Shaping a minibinder for a phosphatase from Atribacterota

A tyrosine on a strand, beside a proline-rich loop and a short helix, marks this site on phosphorylated carbohydrates phosphatase from Atribacterota. The partner is a helical minibinder of 65 residues. Every structure and outcome here is a computer prediction, and none has been checked at the bench.

Target, possibly one domain of the enzyme: MTNIECIIFDLDDTLIESEPIWAVAYAKLYKVLGQDFYRKDLLKYLGMTILDVSRDAHSLLGVTQFTVEECAAMLRKFLLEGYDGNIKTMPGVTKFLQKVNGRYKMSIASGSPREAIVTTIKAKGWEKIFTQYVSSEEVENGKPEPDVFLEAARRLGCKPEHTLVIEDGVKGIIAAKKAGMVAFYVKNPPDPEAVSRADRYFLSMKEIQFSDLQIVENNYK

Starting binder: MGSRAMLENLSPEIVERLEELSRKALRSGNKRLNYKAAELYWRAPEMTEEEIRRKAEEIDRELDA

Predicted structure:
């Protein structure tokens, strides 16, 4: 009867409070490029890849002393510096992981650099929980394309239709549904686009009860 | 501005009301009302508190019907 065999977690702002890390990294890139970084710039970059942010910053600022690729390399470095710090978990994450650990095959699938995923796993003591993980750097197409979730499921040995994705972003929900997976959206406040696309939504991982996982399992025979 | 920054213009009481409405809509299983509760919460920083409370009560009444 049980249809869900694995759970794939997004990392940033799903498991950990990482938005400040990205904001600092963007500000550092802008400073190297000779520009001030403001709150409006942060909002523009939400959900964008390192490469997309680097292209936008390069184009917008008329930069000639660095290539787009050099900007992306600098941004990646600044991000990695941020992941070495003390990172807080999102609300309810620790308890949720304790609840599901040992019941499902589990992985992280993230748009963050692989080193950021590894550093986070070590800093949080999650090595025995997450023995498998995938960065979008390791696949052809990032979210909203399904590649990262399909690869994560493949590494876990799970079929997409038996896979649950937990995500905080619209692009990630789109990617999970394109992969043929069950998608739980966790966000406060919730973006109505993601709510309409996801199978279920919650304000945080605190809100997910074990019965919510069993109901989903009964719905996928 | 991240998703947390969107809430800075709202009183804690309004945020709590919107969160409670979202939880109620979620547990109802009604997809239309789930969307309506989320849309209200999403747009709330652009609305007056009176308008927010009025729309929240409308959704609440539909949930109770």
């Amino acid at each position: 009867m049980t249809n869900i065999e694995c759970i794939i977690f997004d990392l940033d702002d799903t498991l950990i409070e990482s938005e400040p890390i990205w904001a600092v990294a963007y500000a550092k890139l802008y400073k190297v490029l000779g520009q001030d970084f403001y709150r409006k710039d942060l909002l523009k970059y939400l959900g964008m890849t390192i490469l997309d942010v680097s292209r936008d910053a390069h184009s917008l600022l008329g930069v000639t002393q660095f290539t787009v690729e050099e900007c992306a390399a600098m941004l990646r470095k600044f991000l990695l510096e941020g992941y070495d710090g003390n990172i807080k978990t999102m609300p309810g994450v620790t308890k949720f992981l304790q609840k599901v650990n040992g019941r499902y095959k589990m992985s992280i699938a993230s748009g963050s650099p692989r080193e950021a995923i590894v550093t986070t796993i070590k800093a949080k003591g999650w090595e025995k929980i997450f023995t498998q993980y995938v960065s979008s750097e390791e696949v052809e197409n990032g979210k909203p394309e399904p590649d990262v979730f399909l690869e994560a499921a493949r590494r876990l040995g799970c079929k997409p239709e038996h896979t649950l994705v937990i995500e905080d972003g619209v692009k990630g929900i789109i990617a999970a549904k394109k992969a043929g997976m069950v998608a739980f959206y966790v966000k406060n406040p919730p973006d109505p686009e993601a709510v309409s696309r996801a199978d279920r939504y919650f304000l945080s991982m605190k809100e997910i009860q074990f019965s919510d996982l069993q109901i989903v399992e009964n719905n996928y025979k | 501005m991240g998703s947390r920054a969107m809430l800075e213009n709202l009183s804690p009481e309004i945020v709590e009301r919107l969160e409670e409405l979202s939880r109620k809509a979620l547990r109802s299983g009604n997809k239309r009302l789930n969307y309506k509760a989320a849309e209200l919460y999403w747009r709330a920083p652009e609305m007056t508190e009176e308008e927010i409370r009025r729309k929240a009560e409308e959704i609440d009444r539909e949930l109770d019907a």

The binder's second helix lies against the target's Phe202, Leu203 and Glu207, while its third covers the target's loop from Asn188 to Pro192 and reaches Tyr201. Each round makes a swap in the running best and is judged against it.

What does N34L do in the binder's third helix? Computed binding goes down. Asn34 rests against the target's Tyr201, and leucine keeps that contact while adding Val195. A greasy side chain looks suited to these neighbours, so the contacts do not explain the loss.

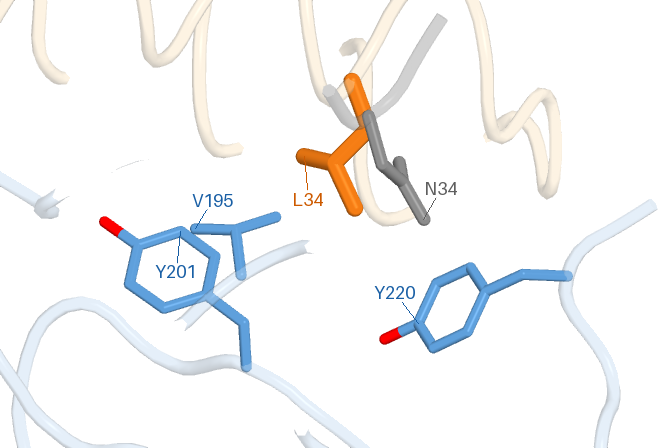
N34L beside the target's Val195, Tyr201 and Tyr220, with the old side chain gray, the new one orange and target residues blue. These views use one predicted model apiece and draw its polar contacts as dashes; the text goes by what most predictions agree on, which may be fewer bonds.

How does E19T fare in the second helix? It is a poorer predicted binder. The binder's Glu19 hydrogen-bonds to the target's Asn188 and leans on Leu203, whereas threonine only grazes them. The shorter side chain probably cannot span the gap.

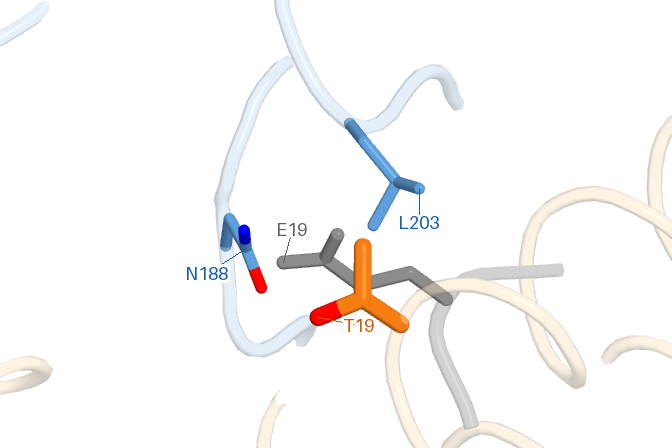
E19T with the target's Asn188 and Leu203.

What comes of Y35V in the third helix? Predicted binding is improved, and this becomes the running best. Tyr35 lies against the target's Pro192 and Ser196, while valine gives up Pro192. Elsewhere, the binder's Ser22 gains a backbone hydrogen bond with the target's Tyr201, and its Lys31 bonds to the backbone of the target's Val195. Removing the ring may let the helices settle more snugly.

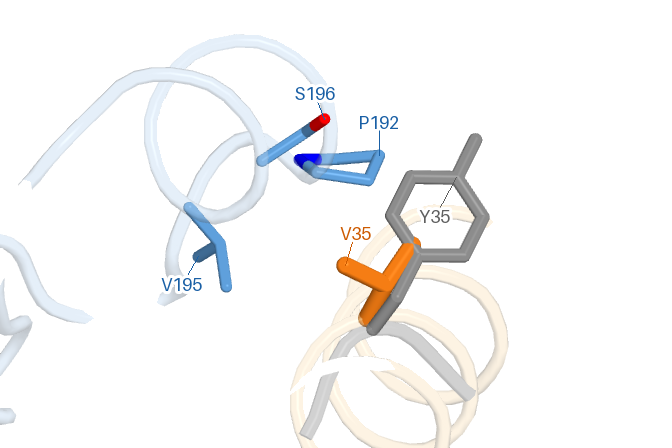
Y35V with the target's Pro192, Val195 and Ser196.

With Val35 in place, what about A38K, a turn further along? Computed binding drops sharply. The binder's Ala38 nestles among the target's Pro190, Pro192 and Val195, and with lysine no reliable bound arrangement emerges. A long, charged side chain probably has no room in this nonpolar hollow.

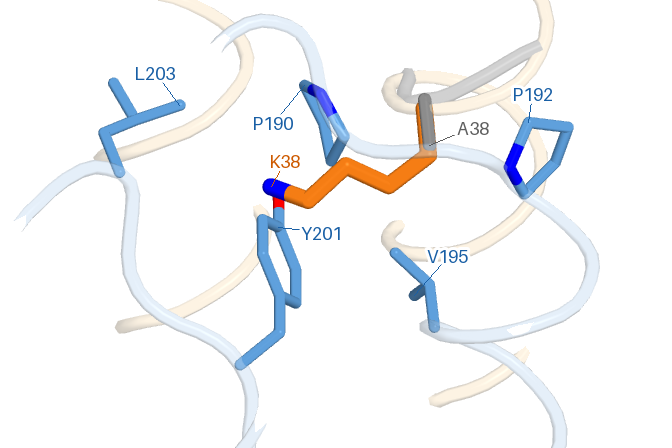
A38K laid onto the earlier design's pose, with the target's Pro190, Pro192, Val195, Tyr201 and Leu203.

What is the effect of S22V in the second helix? Predicted binding is essentially unchanged, so serine stays. The binder's Ser22 touches the target's Leu203 and makes the backbone hydrogen bond with Tyr201. Valine meets both residues but lacks the bond, which may be an even trade.

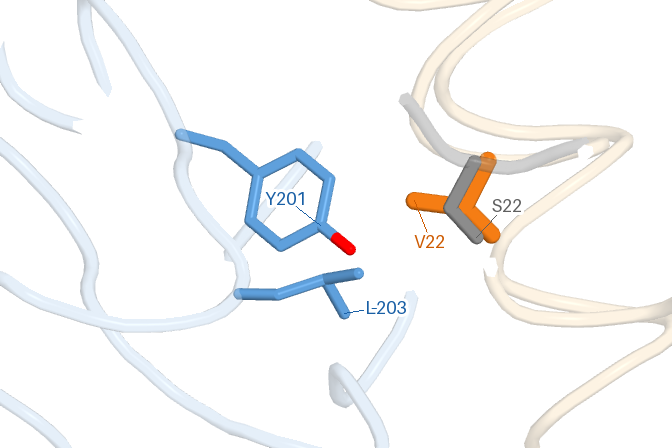
S22V with the target's Tyr201 and Leu203.

How does N34L behave alongside Val35? It underperforms in silico. Where asparagine meets the target's Tyr201, leucine also reaches Val195 and Tyr220. However, the hydrogen bonds recently gained by the binder's Ser22 and Lys31 disappear, perhaps offsetting the wider nonpolar contact.

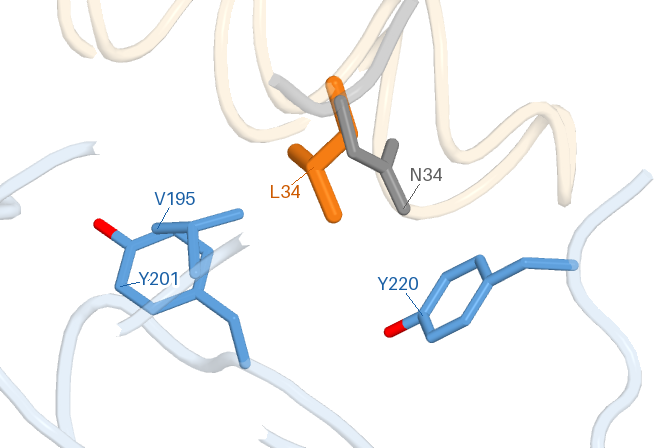
N34L with the target's Val195, Tyr201 and Tyr220.

And A38F, in the third helix? This is expected to be a much weaker binder. The fit of the binder's alanine against the target's Pro190, Pro192 and Val195 gives way to a complex that cannot be modelled with confidence. Phenylalanine is uncharged yet fares as lysine does, which points to size as the shared problem.

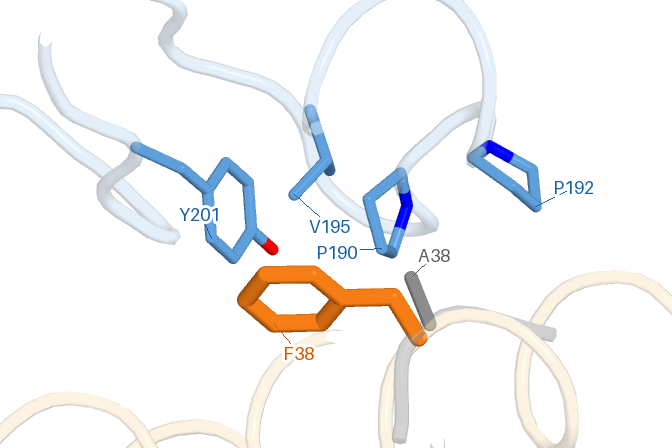
A38F laid onto the earlier design's pose, with the target's Pro190, Pro192, Val195 and Tyr201.

What happens with L26A in the second helix? It outperforms in silico and joins Y35V in the running best. The binder's Leu26 sits against the target's Phe202, whereas alanine meets Tyr201. The binder's Lys31 now touches the target's Ser196, although the earlier hydrogen bonds from Ser22 and Lys31 go. A smaller side chain plausibly lets the helix lie closer to the strand.

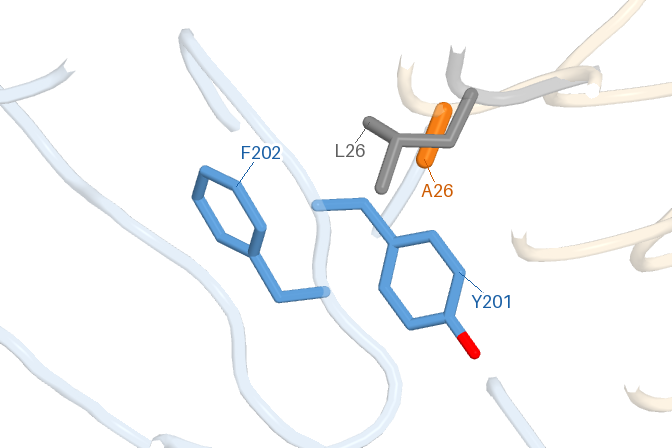
L26A with the target's Tyr201 and Phe202.

Where does N34L stand with both Ala26 and Val35 present? Predicted binding is about the same, and asparagine is kept. Asn34 now only brushes the target's Val195 and Tyr201, and leucine sits firmly against both. Meanwhile the binder's Lys31 loses its close contact with the target's Ser196, and its Val35 with Val195, so the gain may be cancelled nearby.

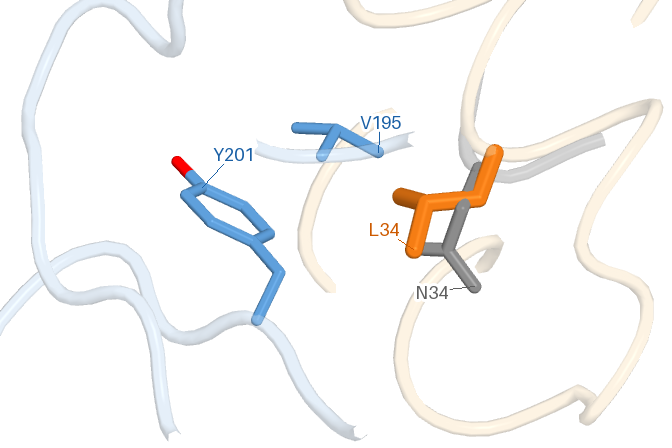
N34L with the target's Val195 and Tyr201.

What follows from R43Y, later in the third helix? Computed binding holds level, and the swap is not kept. Neither arginine nor tyrosine makes lasting contact with the target, which probably explains the indifference. Added contacts elsewhere, including the binder's Trp42 with the target's Pro189, bring no clear benefit.

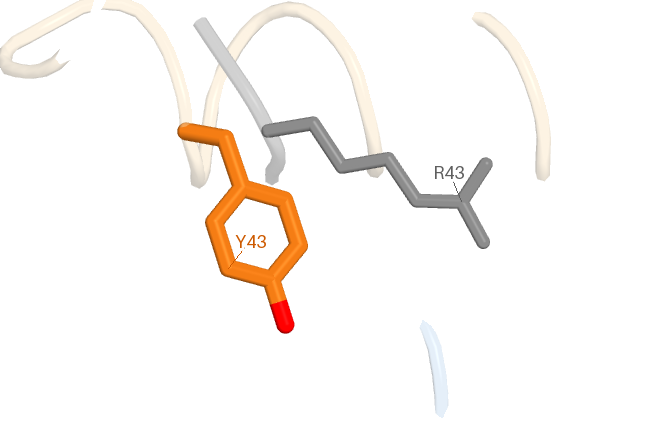
R43Y, with no target residue near enough to draw.

How does V35R compare? Predicted binding is reduced. The binder's Val35 fits against the target's Val195 and Ser196. Arginine leaves Val195, touches Pro192, hydrogen-bonds to Ser196 and forms a salt bridge with Glu193, while the binder's Lys31 loses a hydrogen bond to the Ser196 backbone. Exposed polar pairings compete with water and may not repay the loss of a compact fit.

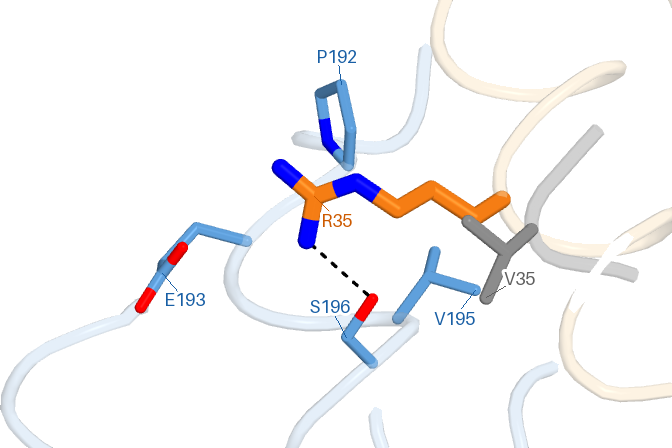
V35R with the target's Pro192, Glu193, Val195 and Ser196.

What about M47K, in a loop of the binder? Predicted binding is much as before, so methionine remains. Both side chains stay clear of the target, leaving the new charge without an evident partner there. The binder's Ser3 and Trp42 pick up the target's Pro189, to no apparent effect.

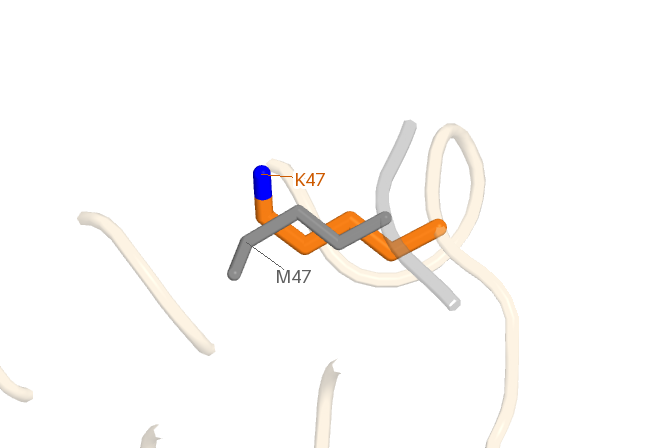
M47K, with no target residue in range to draw.

What does A26W do in the second helix? The result is expected to be a weaker binder. Alanine touches the target's Tyr201, and tryptophan extends to Phe202 and Glu207 as well, while the binder's Lys31 slips from its close contact with the target's Ser196. As with leucine here, the bulk may prop the helix away from the strand.

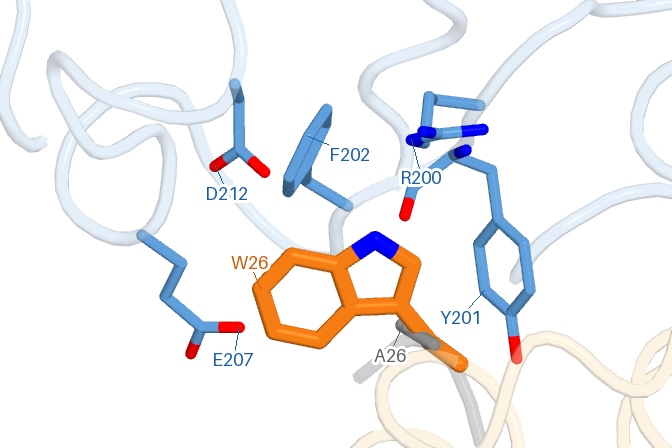
A26W with the target's Arg200, Tyr201, Phe202, Glu207 and Asp212.

How does E19Q turn out? Computed binding scarcely moves, and glutamate stays. Glutamine keeps the contact with the target's Leu203 but drops the hydrogen bond to Asn188. Set beside the earlier threonine result, this suggests that reaching Leu203 matters more than the charge or that bond.

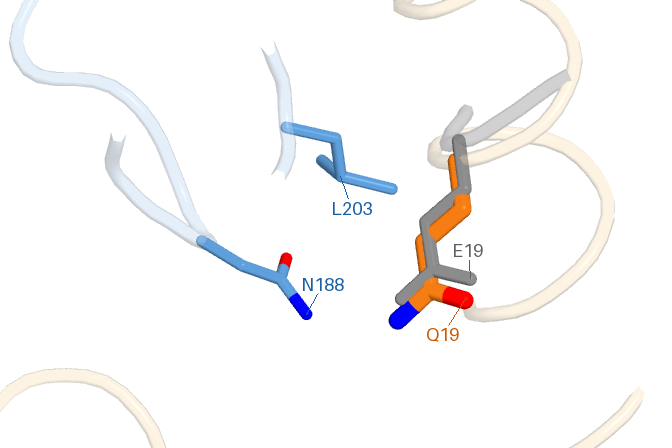
E19Q with the target's Asn188 and Leu203.

And S22I, a turn along the same helix? It is a poorer predicted binder. The binder's Ser22 now only skims the target's Pro190, Tyr201 and Leu203. Isoleucine presses against the latter two, but the binder's Ala26 loses the target's Tyr201 and its Lys31 loses contact with Ser196. Valine was tolerated before Leu26 was trimmed, so either the extra carbon or the changed seating could be responsible.

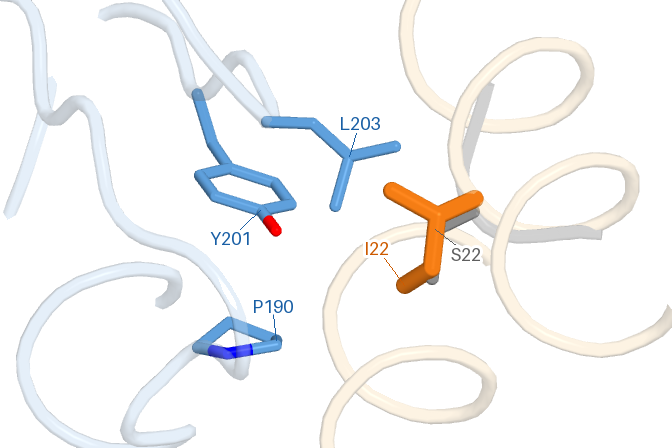
S22I with the target's Pro190, Tyr201 and Leu203.

The best design overall is L26A+Y35V, a far better predicted binder than the start, with a confidently modelled interface.

Final binder: MGSRAMLENLSPEIVERLEELSRKAARSGNKRLNVKAAELYWRAPEMTEEEIRRKAEEIDRELDA

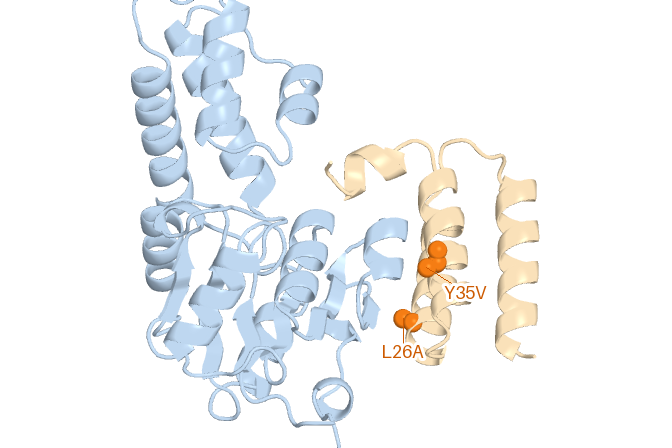
The whole final complex, with the target pale blue, the binder pale orange and the side chains that differ from the start as orange spheres.

What does this target want from a binder? The predictions favor small side chains where the helices meet it: alanine at binder position 38 among the target's Pro190, Pro192 and Val195, alanine at 26 against Tyr201, and valine at 35 against Val195 and Ser196. Position 19 appears to need glutamate or glutamine to reach the target's Leu203, while serine at 22 and asparagine at 34 suffice.

Other positions carry the modelled interface but were never varied. The binder's Tyr41 and Trp42 cover the target's proline-rich loop, with Tyr41 hydrogen-bonding to Asn188. Its Arg23 and Arg27 form salt bridges with the target's Glu207 and Asp212, though Arg27 also lies near the like-charged Arg200, and its Lys31 bonds to the target's backbone.

The predictions argue against bulk at binder position 38 above all, and also at 26 and 35, as well as isoleucine at 22 and threonine at 19. Leucine at 34 never helps, and the swaps at 43 and 47 are neutral. Here, computed binding seems to reward a close fit more than added contacts.